# An antibody Fv against a winged helix-turn-helix protein

Our target is a winged helix-turn-helix domain-containing protein from unclassified Candidatus Omnitrophota, possibly just one domain of it.

The target sequence: MITEIGIVSGEIWHYLEQHKTCSLTELVEGTDKSRNVVLMALGWLSREGHVILEDRENDYKITLRF

The starting Fv, numbered sequentially along each chain: VH: EVQLLESGGGLVQPGGSLRLSCAASGFTIKDYNMSWVRQAPGKGLEWVSAIIDFLGSPYYADSVKGRFTISRDNSKNTLYLQMNSLRDEDTAVYYCAKGISFTTEDLRADWGQGTLVTVSS VL: DIQMTQSPSSLSASVGDRVTITCQASQDIDIFLNWYQQRPGKAPKLLIFEADNLATGVPSRFSGSGSGTDFTFTISSLQPEDIATYYCQQTFNMPFTFGQGTKLEIK

Folding the sequences together gives this model.
């Protein structure tokens, strides 16, 4: 789980580097990873200041933060 | 006290090479985004290169890709810029900069004094 | 590359004046814009990050606002020590481009 979260966090970074912003739905589909693992990785990335999560109706907007 | 001490600038002929160093103290270099920004005489600021702390990946402006290499030595707490195939347009003061960090809640950016690189025949 | 255009290129104002500088991005950069002060012969100093956040140790007379493509930097009451060139910089996408600068002088 922790190792998987670290790997998925790097994959999320690479996806966002190419797309800049996306929805959670788009990110889950684009990375082809478990929604639960994507959410855990986003939690870690957000806590570390690497992404900004904005609550949207029924989804999230995710923005890469350099 | 945060300090960034740049060195390695000087006069060099076109096609030559220089290696800039930025010795950091008062913070741990691997915990921050580190960058090189240059300023040609009488001109504005130009972003050159950065290392992003999360992945440690190097990034470059198109004008220097393939010629410049950014690196860091965490054991020496030092940032480097290897500059090869230098051109007249590379003449500038080169600044080393520490970004803010949301991870450490350090909302203060710090810049070195700059080191002059002159590329002239 | 994202182009950053500052207005005006230079201005003169009196001590105590409210000073406004604008910065326009060639595309939407969300809030990812910094403002810097560079006094003559000195390195730049970060004043504002992410459009409207004051960096540590920066006087409260400095402020920023905006999002998307249009950003504003304000000095509420100009002081003699505020003579400098001011730069905006976007940090939305690499390369992290700067505006051309705004030279501020005291009348």
């Amino acid at each position: 789980m922790i190792t998987e979260i670290g790997i998925v966090s790097g994959e999320i970074w690479h996806y966002l580097e190419q797309h800049k912003t996306c929805s959670l739905t788009e990110l889950v589909e684009g990375t082809d990873k478990s929604r639960n693992v994507v959410l855990m990785a986003l939690g870690w990335l957000s806590r570390e200041g690497h992404v900004i999560l904005e609550d949207r109706e029924n989804d999230y907007k995710i923005t890469l933060r350099f | 006290e945060v300090q960034l001490l740049e060195s390695g600038g000087g006069l060099v002929q076109p096609g030559g090479s220089l290696r800039l160093s930025c010795a950091a103290s008062g913070f741990t270099i691997k915990d921050y985004n580190m960058s090189w920004v240059r300023q040609a005489p009488g001109k504005g600021l130009e972003w050159v290169s950065a290392i992003i702390d999360f992945l440690g990946s190097p990034y470059y402006a198109d004008s220097v890709k393939g010629r410049f290499t950014i690196s860091r030595d965490n054991s020496k707490n030092t940032l480097y810029l290897q500059m090869n195939s230098l051109r007249d347009e590379d003449t500038a003061v080169y600044y080393c900069a520490k970004g803010i960090s949301f991870t450490t809640e350090d909302l203060r950016a710090d810049w070195g004094q700059g080191t002059l690189v002159t590329v002239s025949s | 590359d994202i182009q950053m255009t500052q207005s005006p290129s230079s201005l003169s104002a009196s001590v105590g004046d409210r000073v406004t500088i604008t910065c326009q991005a060639s595309q939407d950069i969300d809030i990812f814009l910094n403002w810097y002060q560079q006094r003559p012969g000195k390195a730049p100093k970060l004043l504002i990050f992410e459009a409207d956040n004051l960096a540590t140790g920066v006087p409260s007379r400095f402020s920023g606002s905006g999002s998307g493509t249009d950003f504003t930097f304000t000095i509420s009451s100009l002081q003699p020590e505020d003579i400098a060139t001011y730069y905006c910089q976007q940090t939305f996408n690499m390369p992290f481009t700067f505006g051309q600068g705004t030279k501020l002088e005291i009348k």

Nothing here is measured in a lab; every structure and every outcome is a computed prediction.

## The heavy-chain and light-chain loops

We begin with heavy-chain F54Y+E105D, under which predicted binding is impaired. F54, in CDR-H2, lies against target S9, W13, W44, L45 and H50, while E105, in CDR-H3, has no lasting contact. The mutant cannot be placed reliably on the target, and either swap could be responsible.

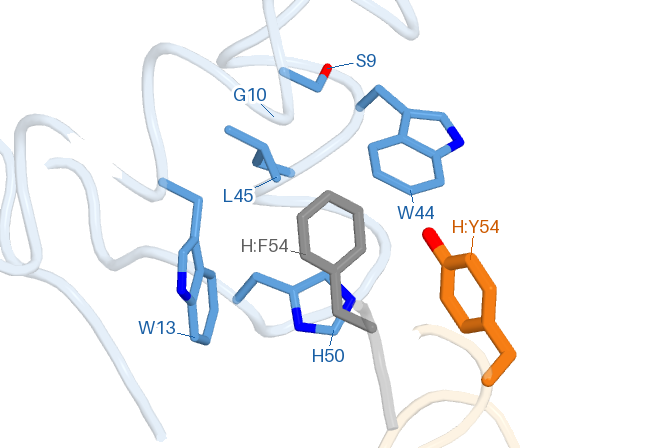
Heavy-chain F54Y, overlaid on the earlier pose near target W13, L45 and H50, with the old side chain gray, the new one orange and target residues blue. Only one of the repeated predictions is pictured each time, with dashes for its possible hydrogen bonds; the text follows the consensus of the predictions, so the two can differ.

With heavy-chain I52L + light-chain F32I, the binder is predicted to hold the target less firmly. Heavy-chain I52 touches target W13, and F32, in CDR-L1, covers target I52, T63 and R65. The new pose is uncertain, but isoleucine may be a poor substitute for that broad ring.

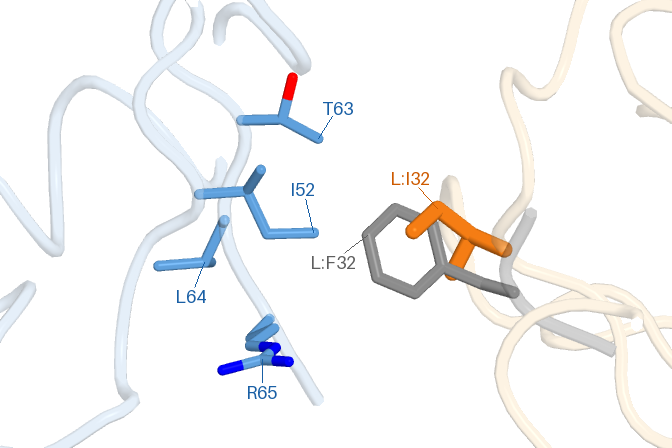
Light-chain F32I near target I52, T63 and R65.

Light-chain D30F+E50V, placed in the current lead, shifts modelled binding unfavorably. It removes D30's like charge near target E54, but also the salt bridge from E50, in CDR-L2, to target R65. No dependable pose emerges; perhaps the lost bridge outweighs any relief.

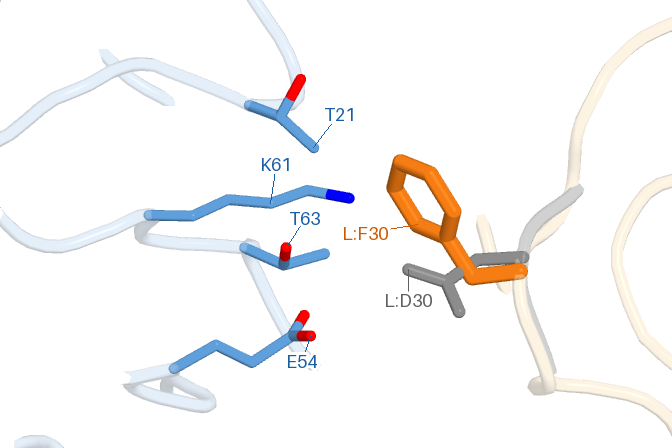
Light-chain D30F, overlaid on the earlier pose near target E54, K61 and T63.

What heavy-chain T103H + light-chain M94I produces is much weaker predicted binding. T103 hydrogen-bonds to target E48, including its backbone, and M94, in CDR-L3, rests on target F66. Histidine's bulk or isoleucine's branching might fit badly, though the pose is too uncertain to tell.

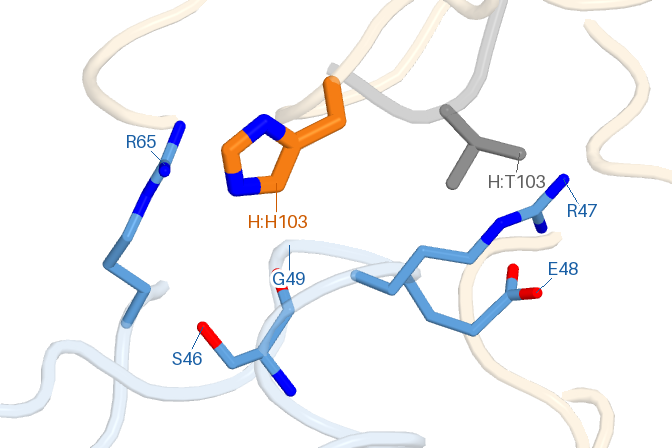
Heavy-chain T103H near target R47, E48 and G49.

Heavy-chain F102Y + light-chain F92W behaves as an improved binder in the prediction. Y102 keeps the contact with target R65 and adds G49. W92 still lies against target K20, gains a backbone hydrogen bond to it, and reaches target T63. Both larger aromatics seem to cover more surface, and we carry both forward.

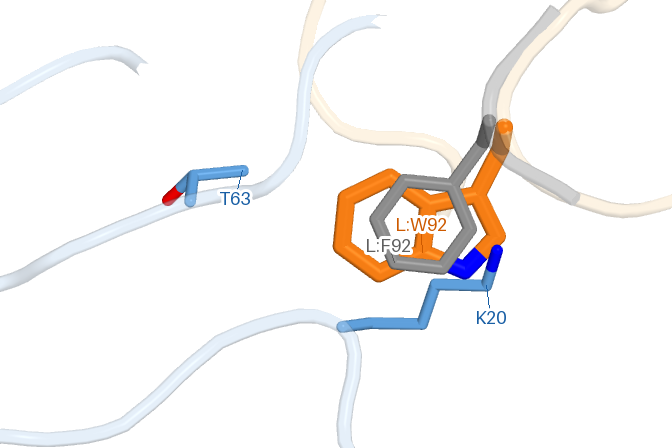
Light-chain F92W beside target K20 and T63.

Under heavy-chain F54Y+T103A, the interaction is expected to be favored. Y54 stays against target W13, L45 and H50 and adds a hydrogen bond to the backbone of target G10, plausibly through its hydroxyl. A103 gives up threonine's bonds to target E48 but nestles against it and makes a backbone hydrogen bond to target R47. Both swaps join the current lead. Notice that F54Y fared differently earlier, with another partner and background.

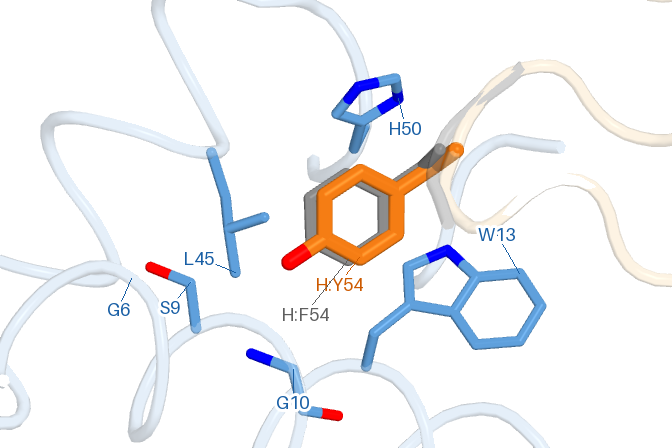
Heavy-chain F54Y among target G10, W13, L45 and H50.

## Around target W13, R65 and F66

Predicted binding under heavy-chain L55Q + light-chain F96N is impaired. L55 leans on target W13 and H14, whereas glutamine only grazes target G10 and H14. Asparagine loses the contact F96 makes with target F66. Polar amides appear to suit these ring surfaces poorly.

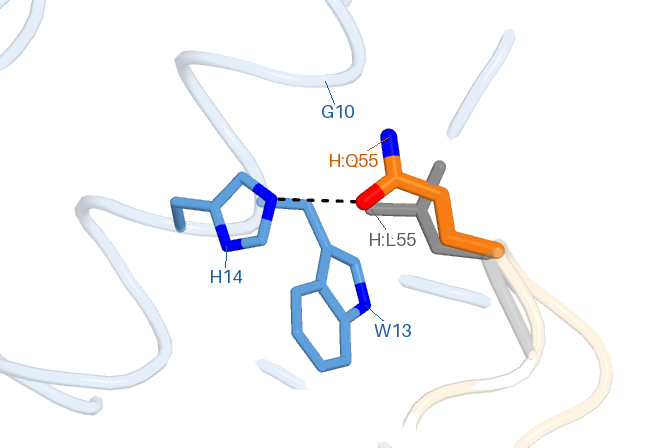
Heavy-chain L55Q near target G10, W13 and H14.

With heavy-chain Y102Q + light-chain E50Y, the modelled hold on the target is far less firm, and no clear pose remains. The ring against target G49 and R65 is gone, along with the acid that pairs with R65. Removing two of that arginine's partners is a likely explanation.

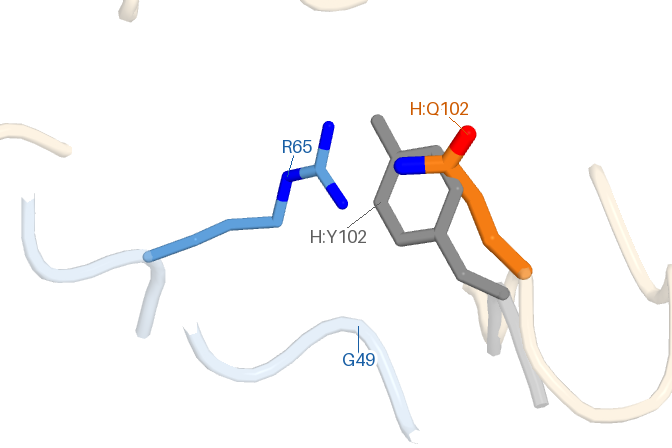
Heavy-chain Y102Q, overlaid on the earlier pose near target G49 and R65.

## The edge at target K20 and E54

Heavy-chain N33Q + light-chain N93F moves predicted binding sharply for the worse. N33, in CDR-H1, only brushes target F66, and N93 sits against target K20. Both replacements are larger and might crowd their neighbors, but we have no trustworthy pose to check.

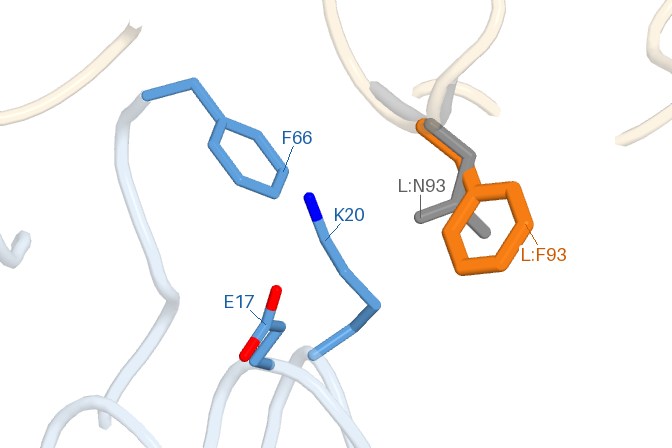
Light-chain N93F, overlaid on the earlier pose near target E17, K20 and F66.

Light-chain D30N+W92R produces much weaker computed binding. It neutralizes the charge near target E54, but also replaces the tryptophan lying on target K20 and T63. The placement is unresolved, though an arginine beside that lysine could well be repelled.

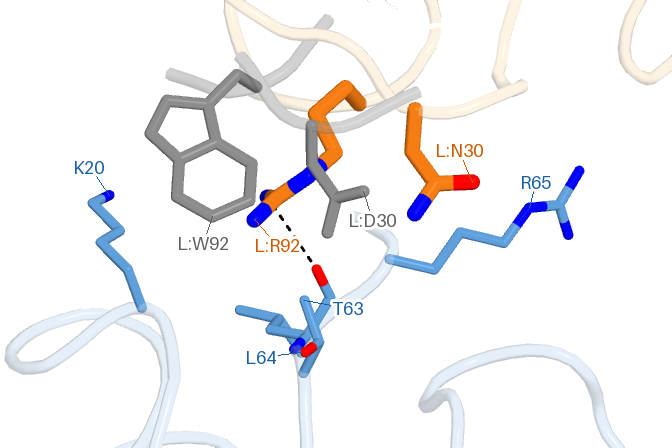
Light-chain W92R and D30N, with target K20, T63 and R65.

Heavy-chain D53N + light-chain D30E is modelled as an improved binder. Heavy-chain position 53 skims target H50 both before and after. E30 remains near target E54 but now forms a salt bridge with target K61, presumably because it is one carbon longer. That is the visible gain, although D53N may contribute, and we keep both.

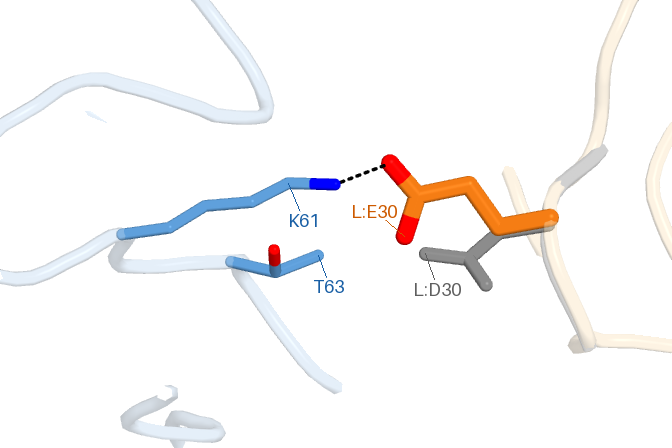
Light-chain D30E near target K61 and T63.

## The heavy-chain contacts and CDR-L3

Under heavy-chain I52D+Y102M, the interaction is expected to be strongly disfavored. Where isoleucine touches target W13 and F66, aspartate keeps only W13 and brings a negative charge near target E17. M102 loses tyrosine's packing on target R65 and scarcely reaches E48 and G49. Heavy-chain Y54 also loses a hydrogen bond to the target's S9 backbone. Repulsion and lost packing may both count.

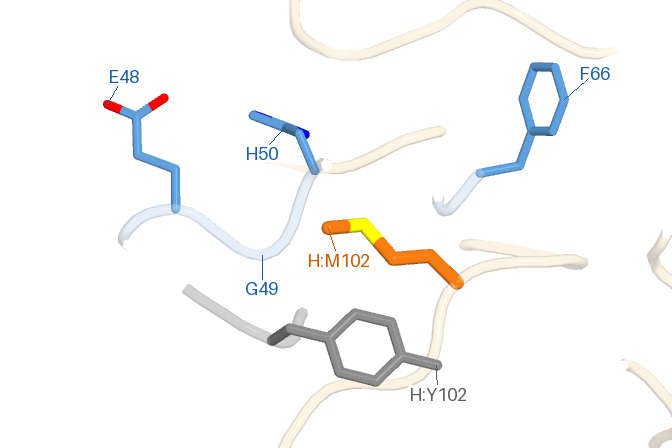
Heavy-chain Y102M near target E48, G49 and H50, with the old binder overlaid on the new pose.

Predicted binding under heavy-chain Y102F + light-chain N93L is severely impaired, with no settled pose. The tyrosine against target G49 and R65 loses its hydroxyl, and the asparagine by target K20 turns hydrophobic. The starting design accommodates F102, so suspicion falls on N93L, but this pair cannot prove it.

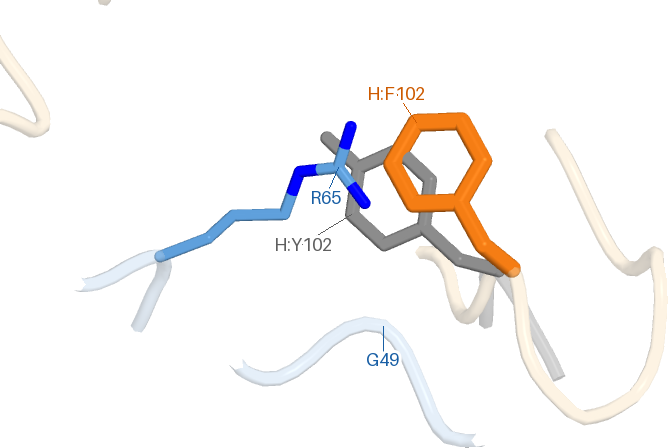
Heavy-chain Y102F, overlaid on the earlier pose near target G49 and R65.

With heavy-chain Y54R+L55H, the binder is predicted to hold much less firmly. Y54 bonds to the backbone of target S9 and G10 and packs against target W13, L45 and H50, while L55 now only grazes target W13 and H14. We get no reliable pose, but that largely nonpolar site probably resists a charged arginine.

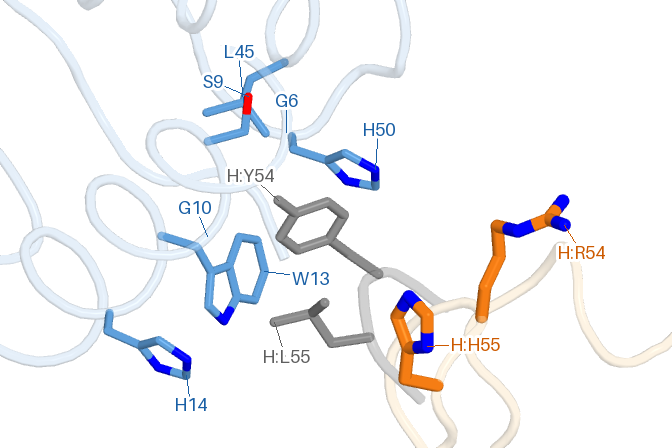
Heavy-chain Y54R+L55H, overlaid on the earlier pose near target W13, H14, L45 and H50.

Heavy-chain I52M + light-chain F96M shifts modelled binding favorably. M52 lets go of target W13 and stays on target F66, and M96 touches F66 as phenylalanine did. Flexible methionines may fit that ring better, though the contacts alone do not explain the gain. Both enter the current lead.

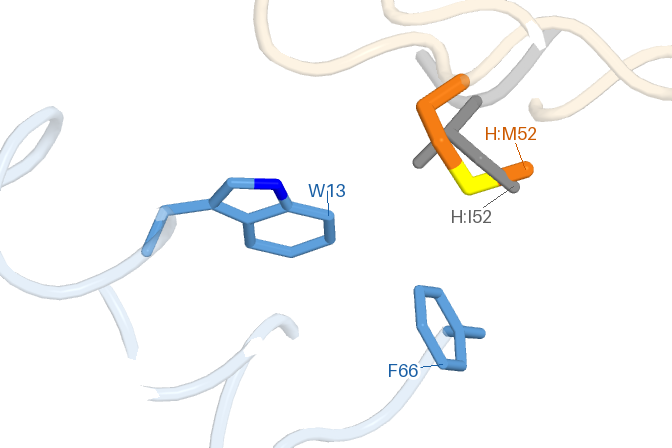
Heavy-chain I52M near target W13 and F66.

What heavy-chain Y102W + light-chain M94W produces is far weaker predicted binding. W102 still meets target G49 and R65, W94 still meets target F66, and heavy-chain S57 gains a hydrogen bond to target E17. But heavy-chain Y54 loses its bonds to the backbone of target S9 and G10, and light-chain W92 leaves target T63. The extra bulk seems to displace contacts elsewhere.

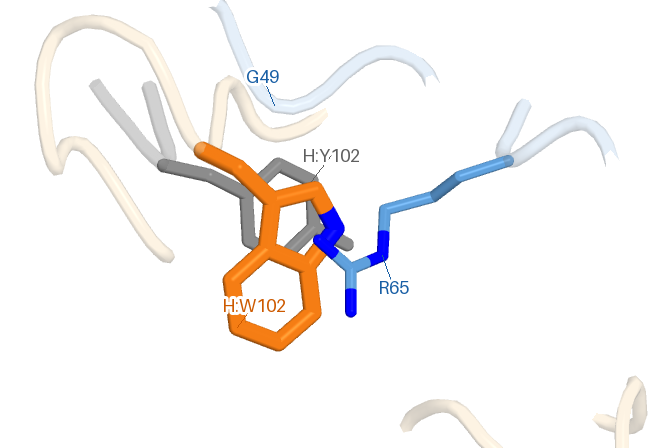
Heavy-chain Y102W beside target G49 and R65.

## What this target wants

The best design carries heavy-chain I52M+D53N+F54Y+F102Y+T103A and light-chain D30E+F92W+F96M. Its predicted binding is far better than at the start, with moderate confidence in the interface.

Its sequence: VH: EVQLLESGGGLVQPGGSLRLSCAASGFTIKDYNMSWVRQAPGKGLEWVSAIMNYLGSPYYADSVKGRFTISRDNSKNTLYLQMNSLRDEDTAVYYCAKGISYATEDLRADWGQGTLVTVSS VL: DIQMTQSPSSLSASVGDRVTITCQASQDIEIFLNWYQQRPGKAPKLLIFEADNLATGVPSRFSGSGSGTDFTFTISSLQPEDIATYYCQQTWNMPMTFGQGTKLEIK

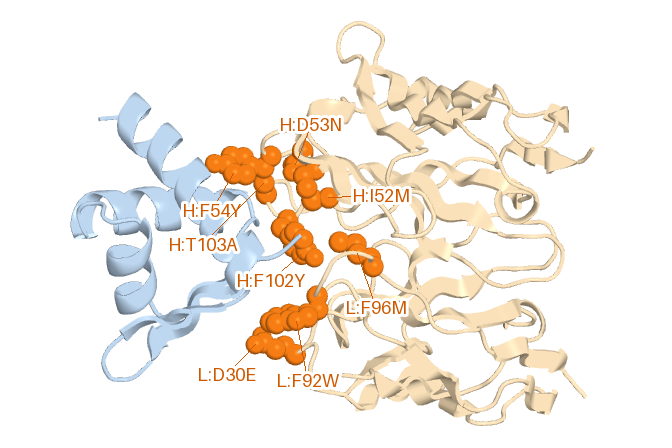
The final complex, with the target pale blue, the binder pale orange and side chains that differ from the start as orange spheres.

Because the swaps come in pairs, each preference is an inference. On the heavy chain, the predictions favor tyrosine at 54, packed by target W13 and L45 and bonded to the S9 and G10 backbone. They also favor leucine at 55, tyrosine at 102 against target G49 and R65, and a small alanine at 103. Heavy-chain Y59, never varied, hydrogen-bonds to target E17.

On the light chain, they favor glutamates at 30 and 50 for target K61 and R65, phenylalanine at 32, and W92 with a polar N93 beside target K20. Around target F66, they favor flexible, nonpolar methionines at heavy-chain 52 and light-chain 94 and 96.

They argue against charge at heavy-chain 52 and 54 or light-chain 92, against polar amides on the target's aromatic surfaces, and against stripping target R65 of its partners. Bulk needs care too: tryptophan appears to suit light-chain 92, but not heavy-chain 102 and light-chain 94 together.